# A nanobody against a Ferrimonas DUF2750 protein

The starting design was a 126-residue nanobody that lay along an exposed strand of its target, a DUF2750 domain-containing protein from Ferrimonas. All structures and outcomes here were computed, with each substitution's effect inferred from a model rather than measured.

Target: MINMNTVSDTVKRFVDATFEGRGFWGLTKGDEWVICDSAQFENADVLPLWSSESAAREHCVEEWEEYEVAMIPLEDFFEIWLNELNQDGVLIGCDWQLSLDGEEIDAMELAKLYQA

Starting nanobody: QVQLQESGGGLVQAGGSLRLSCAASGGISSLVRMAWFRQAPGKAREFAAGIYLRTGRTDYEDSVKGRFTISRDNAKNTMYLQMNSLKPEDTAVYYCAAGELTSDYKRNTVRLRFYWGKGTQVTVSS

The predicted pose of the binder on its target:
Amino acid sequence: MINMNTVSDTVKRFVDATFEGRGFWGLTKGDEWVICDSAQFENADVLPLWSSESAAREHCVEEWEEYEVAMIPLEDFFEIWLNELNQDGVLIGCDWQLSLDGEEIDAMELAKLYQA
Amino acid sequence: QVQLQESGGGLVQAGGSLRLSCAASGGISSLVRMAWFRQAPGKAREFAAGIYLRTGRTDYEDSVKGRFTISRDNAKNTMYLQMNSLKPEDTAVYYCAAGELTSDYKRNTVRLRFYWGKGTQVTVSS
């Protein structure tokens, strides 16, 4: 359970920016989305997402140079993605840096932060 | 499949230096990056330094920049971390990590899979 008073500033800014921008940006190649192993939790998958197109595009270098950015509309995230992410236990990486160091949050816990 | 073996940890006085090594073996041709992470007691594991294997480009956490240097010997499949001007705050278990791209056809995803070494202890006494 995540208390709004204990949510990191990074996650708060991510929530605000994705709400204002009406979506999340991820890395894709064709129909394939990038996921990563968690550096924090053994056997945990992370879907890294960015709050802006430009933030995500900074990652289209090195092993990702052939990749493109794609948006998950906010409504699609809640209506389509969330159930599968939660069922599979996939964490959300929030505005990660190139080192892939950053905040990871449970998808359902993240979704709760959008409830006004 | 990929095996990582760290060495070079130990006890050192503040201001001293250590050089860590990480030898990689197994199915290493598909690795795309390598890195050092560290974990101090009671803290989350954190990135310290990384290297992209295709280009040799490096990246560093701010707290170690200018003091640590990551490098790689392609002929030996070994990554190094030269740690200079060590501080007590650098005390941690240091883990070698390697990233591999794999496909996950069941989810239409491409995975950056991480392999981890067992870690090597670095202790910096004041």

Numbering runs sequentially along each chain, without an antibody scheme. In CDR3, the binder's N108, V110 and L112 paired backbone to backbone with the target's W33, I35 and D37, while binder R107 and R111 formed salt bridges to target D88, D37 and D45. CDR1 and CDR2 faced an acidic target loop containing E62, E63 and E65, and the framework touched target A39, Q40, S99 and D101. A script chose the substitutions, applying each round to the best design so far, the baseline.

## CDR2 and the CDR3 strand

Under R54I/F114L, the first round, predicted affinity moved upward. In CDR2, the binder's R54 had formed a salt bridge with target E65, whereas I54 packed against target E63, which binder Y52 stopped touching. In CDR3, L114 kept the phenylalanine's backbone hydrogen bond and packing with target D37 and also reached target A39. Either fit could have helped, and the pair became the baseline.

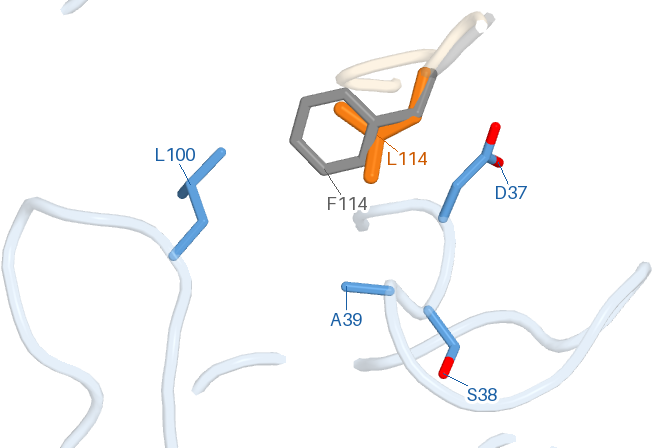
F114L beside target D37, S38, A39 and L100, with the old side chain gray, the new one orange and the target's residues blue. These views use one predicted model apiece and draw its polar contacts as dashes; the text follows the consensus of the predictions, so the two can differ.

Round 2 examined Y52D, and predicted binding was greatly diminished. The binder's Y52 had rested on target E62 and hydrogen-bonded to the backbone of target L98. With aspartate, no reliable pose emerged. A short acid beside an acidic loop is a poor match, though losing the tyrosine's reach and bulk may have been enough. The baseline stayed.

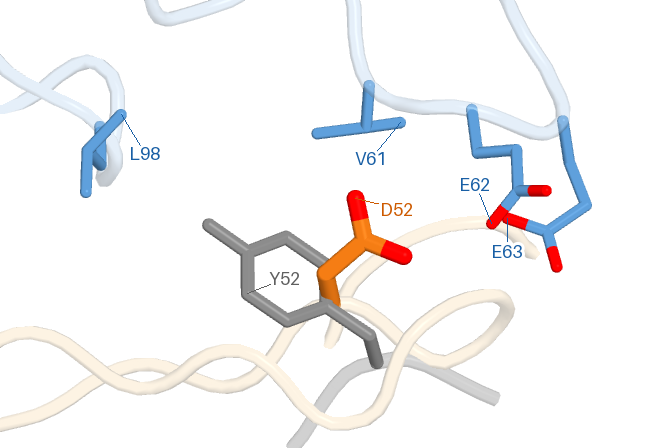
Y52D with target V61, E62, E63 and L98.

As far as predicted binding went, S103R/V110L was strongly detrimental and was dropped. The binder's S103 had made no consistent contact, while V110 paired with the backbone of target W33 and I35. The variant could not be placed with confidence. Valine suits a strand better than leucine does, which suggested position 110, but this round could not separate the two.

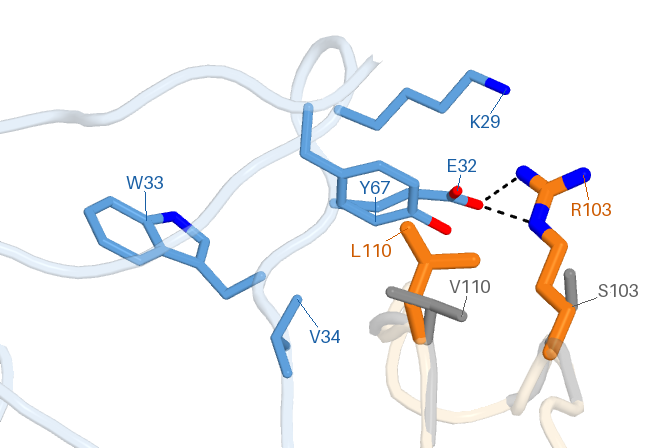
V110L and S103R with target K29, E32, W33, V34 and Y67.

Modelled binding under N108V was impaired, so the baseline kept its asparagine. The binder's V108 retained the backbone bond to target W33 and added packing against target D31 and E32. More contact was no advantage here, perhaps because a nonpolar group crowded two carboxylates that prefer water.

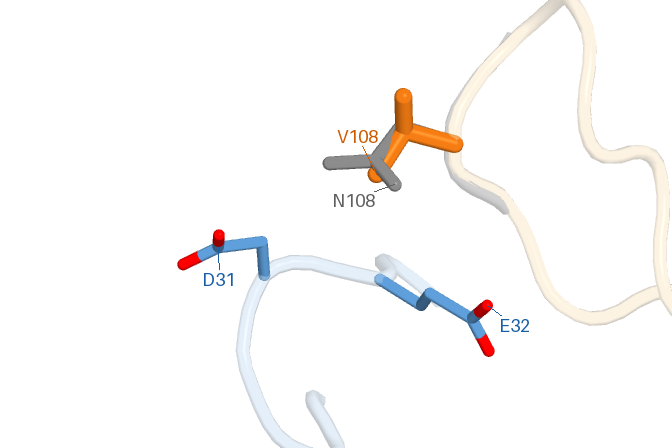
N108V next to target D31 and E32.

For Y52R/N108G, the predicted effect was very unfavorable. The binder's R52 formed salt bridges with target E62 and E63 but lacked the tyrosine's bond to target L98, while G108 still paired with target W33. Binder R33 added packing on target E63 as I54 lost it, and binder F47 lost a backbone bond to target D101. Charge pairing apparently could not make up for the missing ring, the glycine's flexibility, or both. Neither substitution was kept.

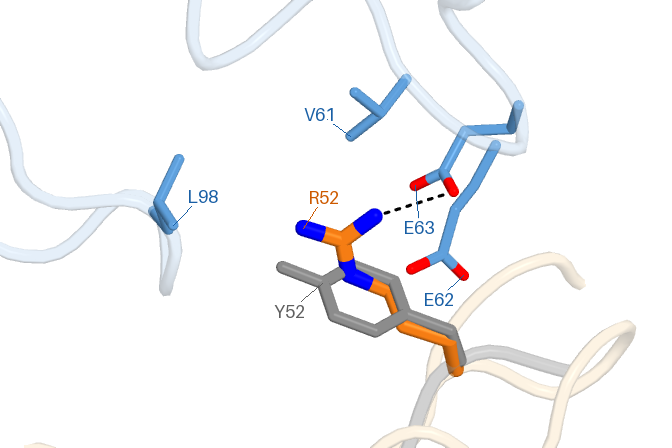
Y52R among target V61, E62, E63 and L98.

## CDR1 and the charged contacts

Under R33I/T55I, computed affinity fell steeply and the pair was discarded. The binder's R33 in CDR1 had linked two target loops through a salt bridge to E63, a hydrogen bond to the L98 backbone and packing on L100. I33 only grazed target L98 and S99. In CDR2, I55 still touched target E62 but lacked the threonine's hydrogen bond. Neighboring contacts also shifted, and the lost polar bonds were the likeliest cause.

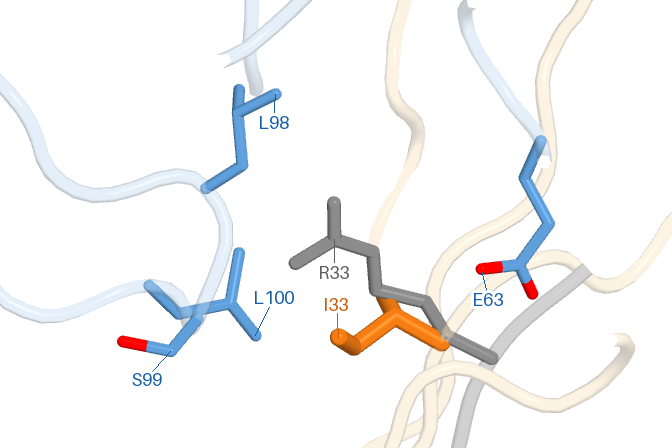
R33I with target E63, L98, S99 and L100.

Next came R33Y/L112R, which sharply diminished predicted binding and left the baseline unchanged. No dependable pose remained to inspect. Tyrosine could not reproduce the salt bridge from binder R33 to target E63, and arginine put a charge where binder L112 had nestled against target C36 and W64. Either could plausibly have disrupted the interface.

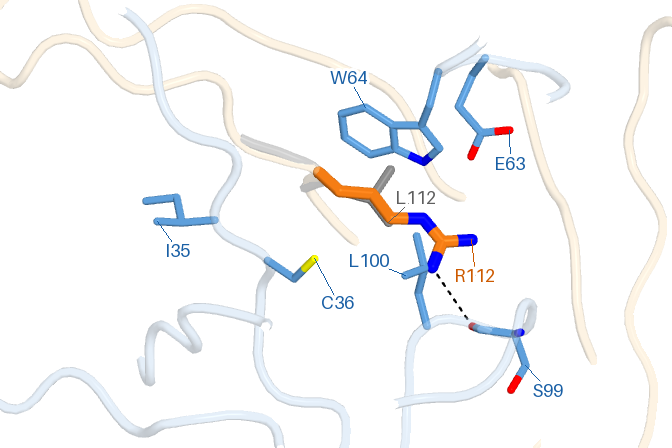
L112R with target I35, C36, E63, W64, S99 and L100.

For modelled binding, I54N/R107G was detrimental and was not carried forward. The binder's N54 made no lasting contact, and Y52 took over the packing on target E63. G107 gave up the arginine's salt bridge to target D88 and merely brushed target E32. The loss could have come from either site.

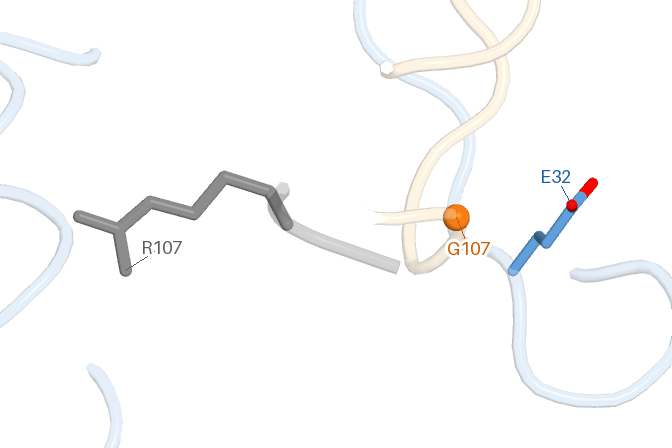
R107G near target E32, with the old binder laid onto the new pose.

Predicted binding under R111K/L112I was severely impaired, and both were rejected. The binder's K111 kept the salt bridges to target D37 and D45, and I112 kept the backbone pairing and the packing on target C36 and W64. These local contacts did not explain the drop. Farther away, binder F47 let go of target D101 and binder L101 of target E63, so the altered side-chain shapes may have shifted how the nanobody sat.

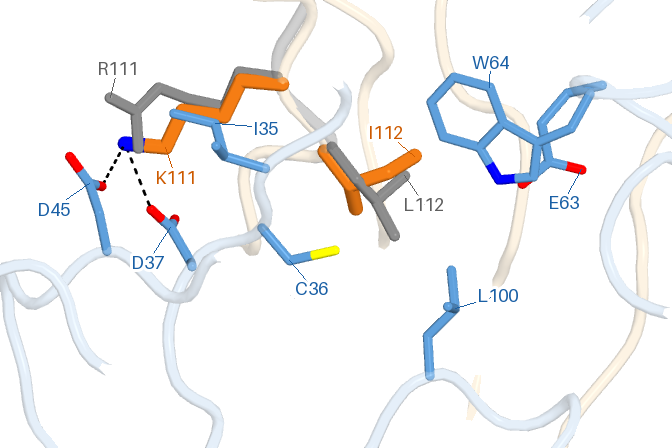
L112I and R111K with target I35, C36, D37, D45, E63, W64 and L100.

The computed effect of V32R was strongly unfavorable, so valine stayed. Like the valine, the binder's R32 packed on target E63, but it formed no salt bridge, and binder I54 lost its contact with that glutamate. A long cation beside binder R33 may have crowded the site, although the contacts gave no firm explanation.

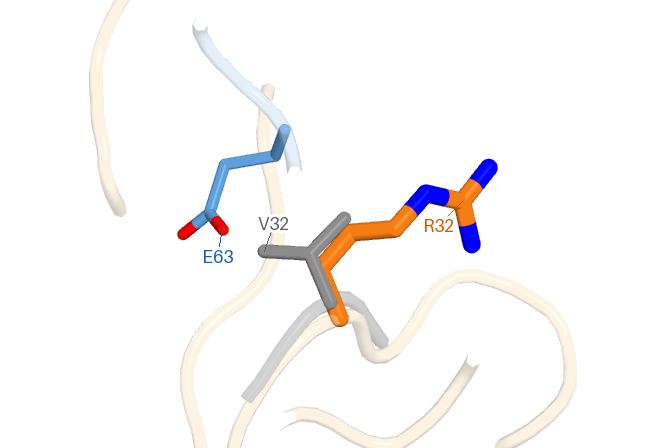
V32R beside target E63.

## Along CDR3 and across to CDR2

Under S103R alone, predicted affinity hardly moved, and the baseline was retained. Where serine had no regular partner, the binder's R103 packed against target E32 and formed a salt bridge with it. Exposed ion pairs often gain little over contact with water. This result also pointed to V110L as the likelier problem in round 3.

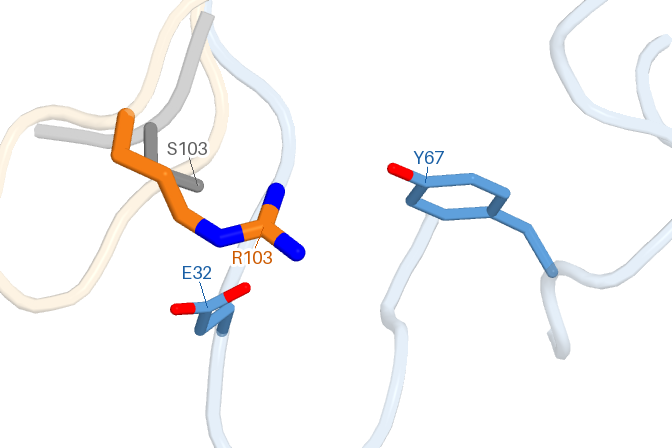
S103R with target E32 and Y67.

Round 12 examined Y52N/V110L, which greatly diminished expected binding and was set aside. The complex had no trustworthy pose. Asparagine was probably too short to span target E62 and L98 as binder Y52 had, and leucine again replaced the strand-pairing binder V110. Both positions were already suspect, so neither could be singled out.

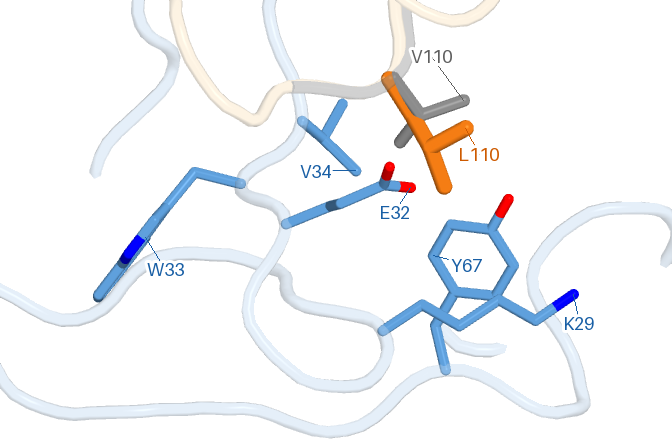
V110L with target K29, E32, W33, V34 and Y67.

As for V110L/L112V, it was heavily detrimental to predicted binding and was also dropped. The binder's V110 and L112 had together paired with target W33, I35 and D37, and the variant found no convincing placement. Swapping the two side chains preserved overall hydrophobicity, which suggested that shape at each position mattered.

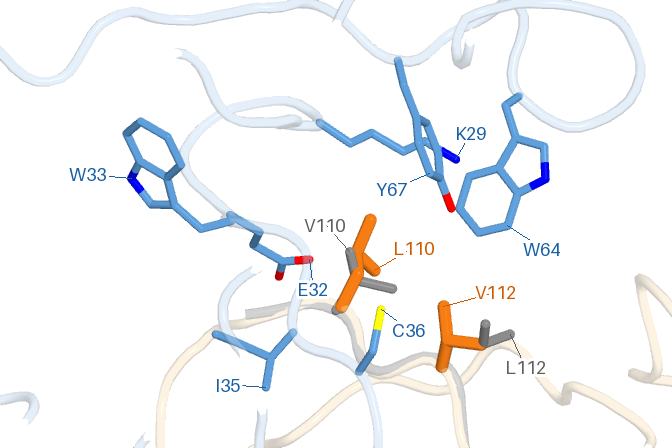
V110L and L112V with target K29, E32, W33, I35, C36, W64 and Y67.

Modelled binding under I54L was essentially preserved, and isoleucine remained in the baseline. The binder's L54 only skimmed target E62, whereas I54 had packed on target E63. That particular contact therefore seemed dispensable, with either aliphatic residue serving at this spot.

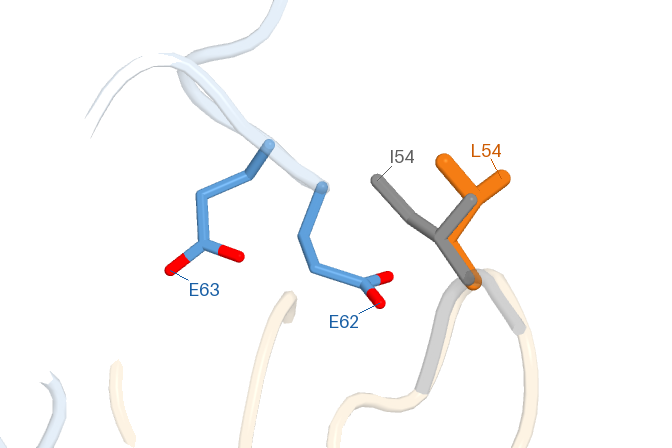
I54L near target E62 and E63.

For R113K, the predicted effect was about nil, and it was not adopted. Arginine and lysine at this CDR3 position both made only glancing contact with target D37, so exchanging one cation for the other probably disturbed little.

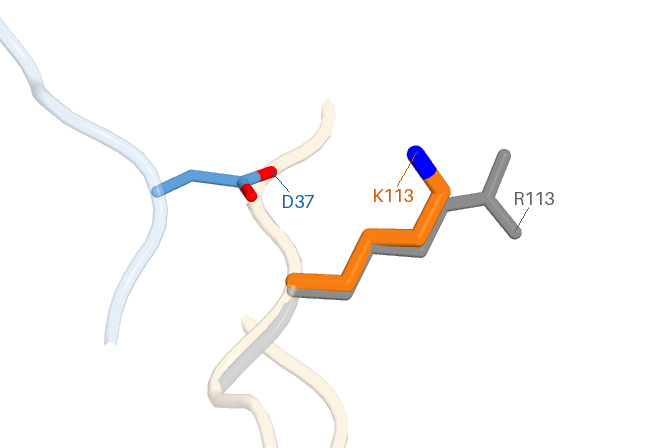
R113K beside target D37.

## The nonpolar contacts

Under T109V, predicted affinity moved upward, and this design became the baseline. The binder's T109 and V109 both packed on target I35. Replacing a hydroxyl with a methyl kept the branched shape that suits a strand and presumably gave the isoleucine a better nonpolar partner.

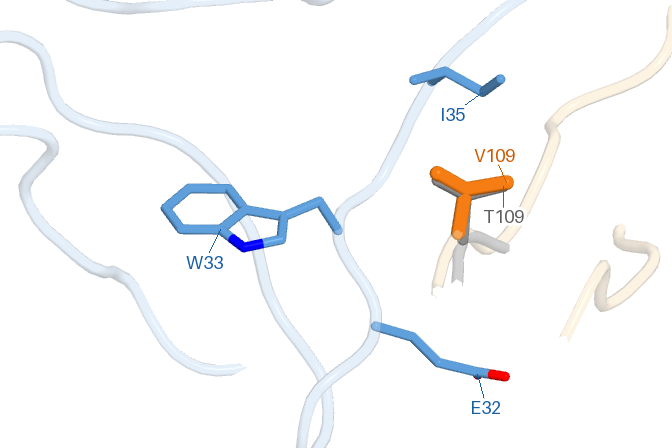
T109V with target E32, W33 and I35.

Round 17 examined D59I, which enhanced predicted binding and was kept. In CDR2, the binder's D59 had scarcely reached target L98 and S99, whereas I59 packed on L98. The gain may have come from that hydrophobic contact, from removing a negative charge near an acidic surface, or from both.

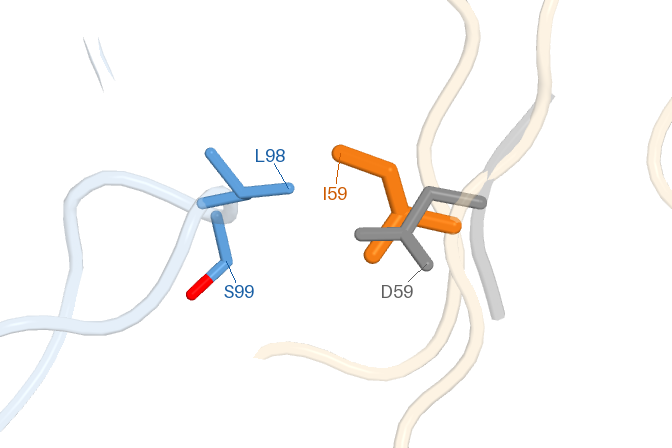
D59I with target L98 and S99.

## What the predictions favor

The best design carried R54I/D59I/T109V/F114L. It had a confidently modelled interface and was predicted to bind far better than the start.

Final nanobody: QVQLQESGGGLVQAGGSLRLSCAASGGISSLVRMAWFRQAPGKAREFAAGIYLITGRTIYEDSVKGRFTISRDNAKNTMYLQMNSLKPEDTAVYYCAAGELTSDYKRNVVRLRLYWGKGTQVTVSS

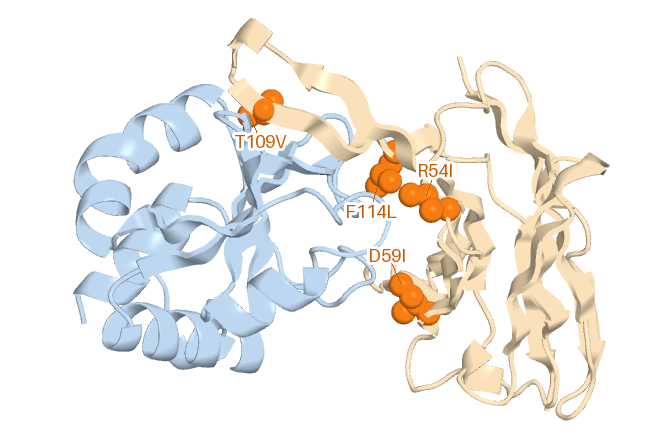
The whole final complex, with the target pale blue, the binder pale orange and the side chains that differ from the start as orange spheres.

The predictions favor a CDR3 strand paired with target W33, I35 and D37. On the binder, that means keeping N108, V110, R111 and L112, with R111 meeting target D37 and D45 and L112 fitting against target C36, W64 and L100. Even conservative replacements at 110 to 112 fared badly, though they were only tested in pairs.

Toward target E62, E63 and L98, the models favor a small nonpolar V32, the bridging R33 and an aromatic Y52 on the binder. T55 and R107 are worth keeping for their polar bonds, although neither was tested alone, and R107 paired with target D45 in the final model.

The clearest predicted gains came from nonpolar side chains facing nonpolar target residues: binder V109 on I35 and I59 on L98. Aliphatic residues also suited binder positions 54 and 114, which improved the prediction as a pair. The models argue against valine at binder position 108, an acid at 52, and adding arginine simply because the target is acidic, since new arginines never brought a predicted gain even when they formed salt bridges.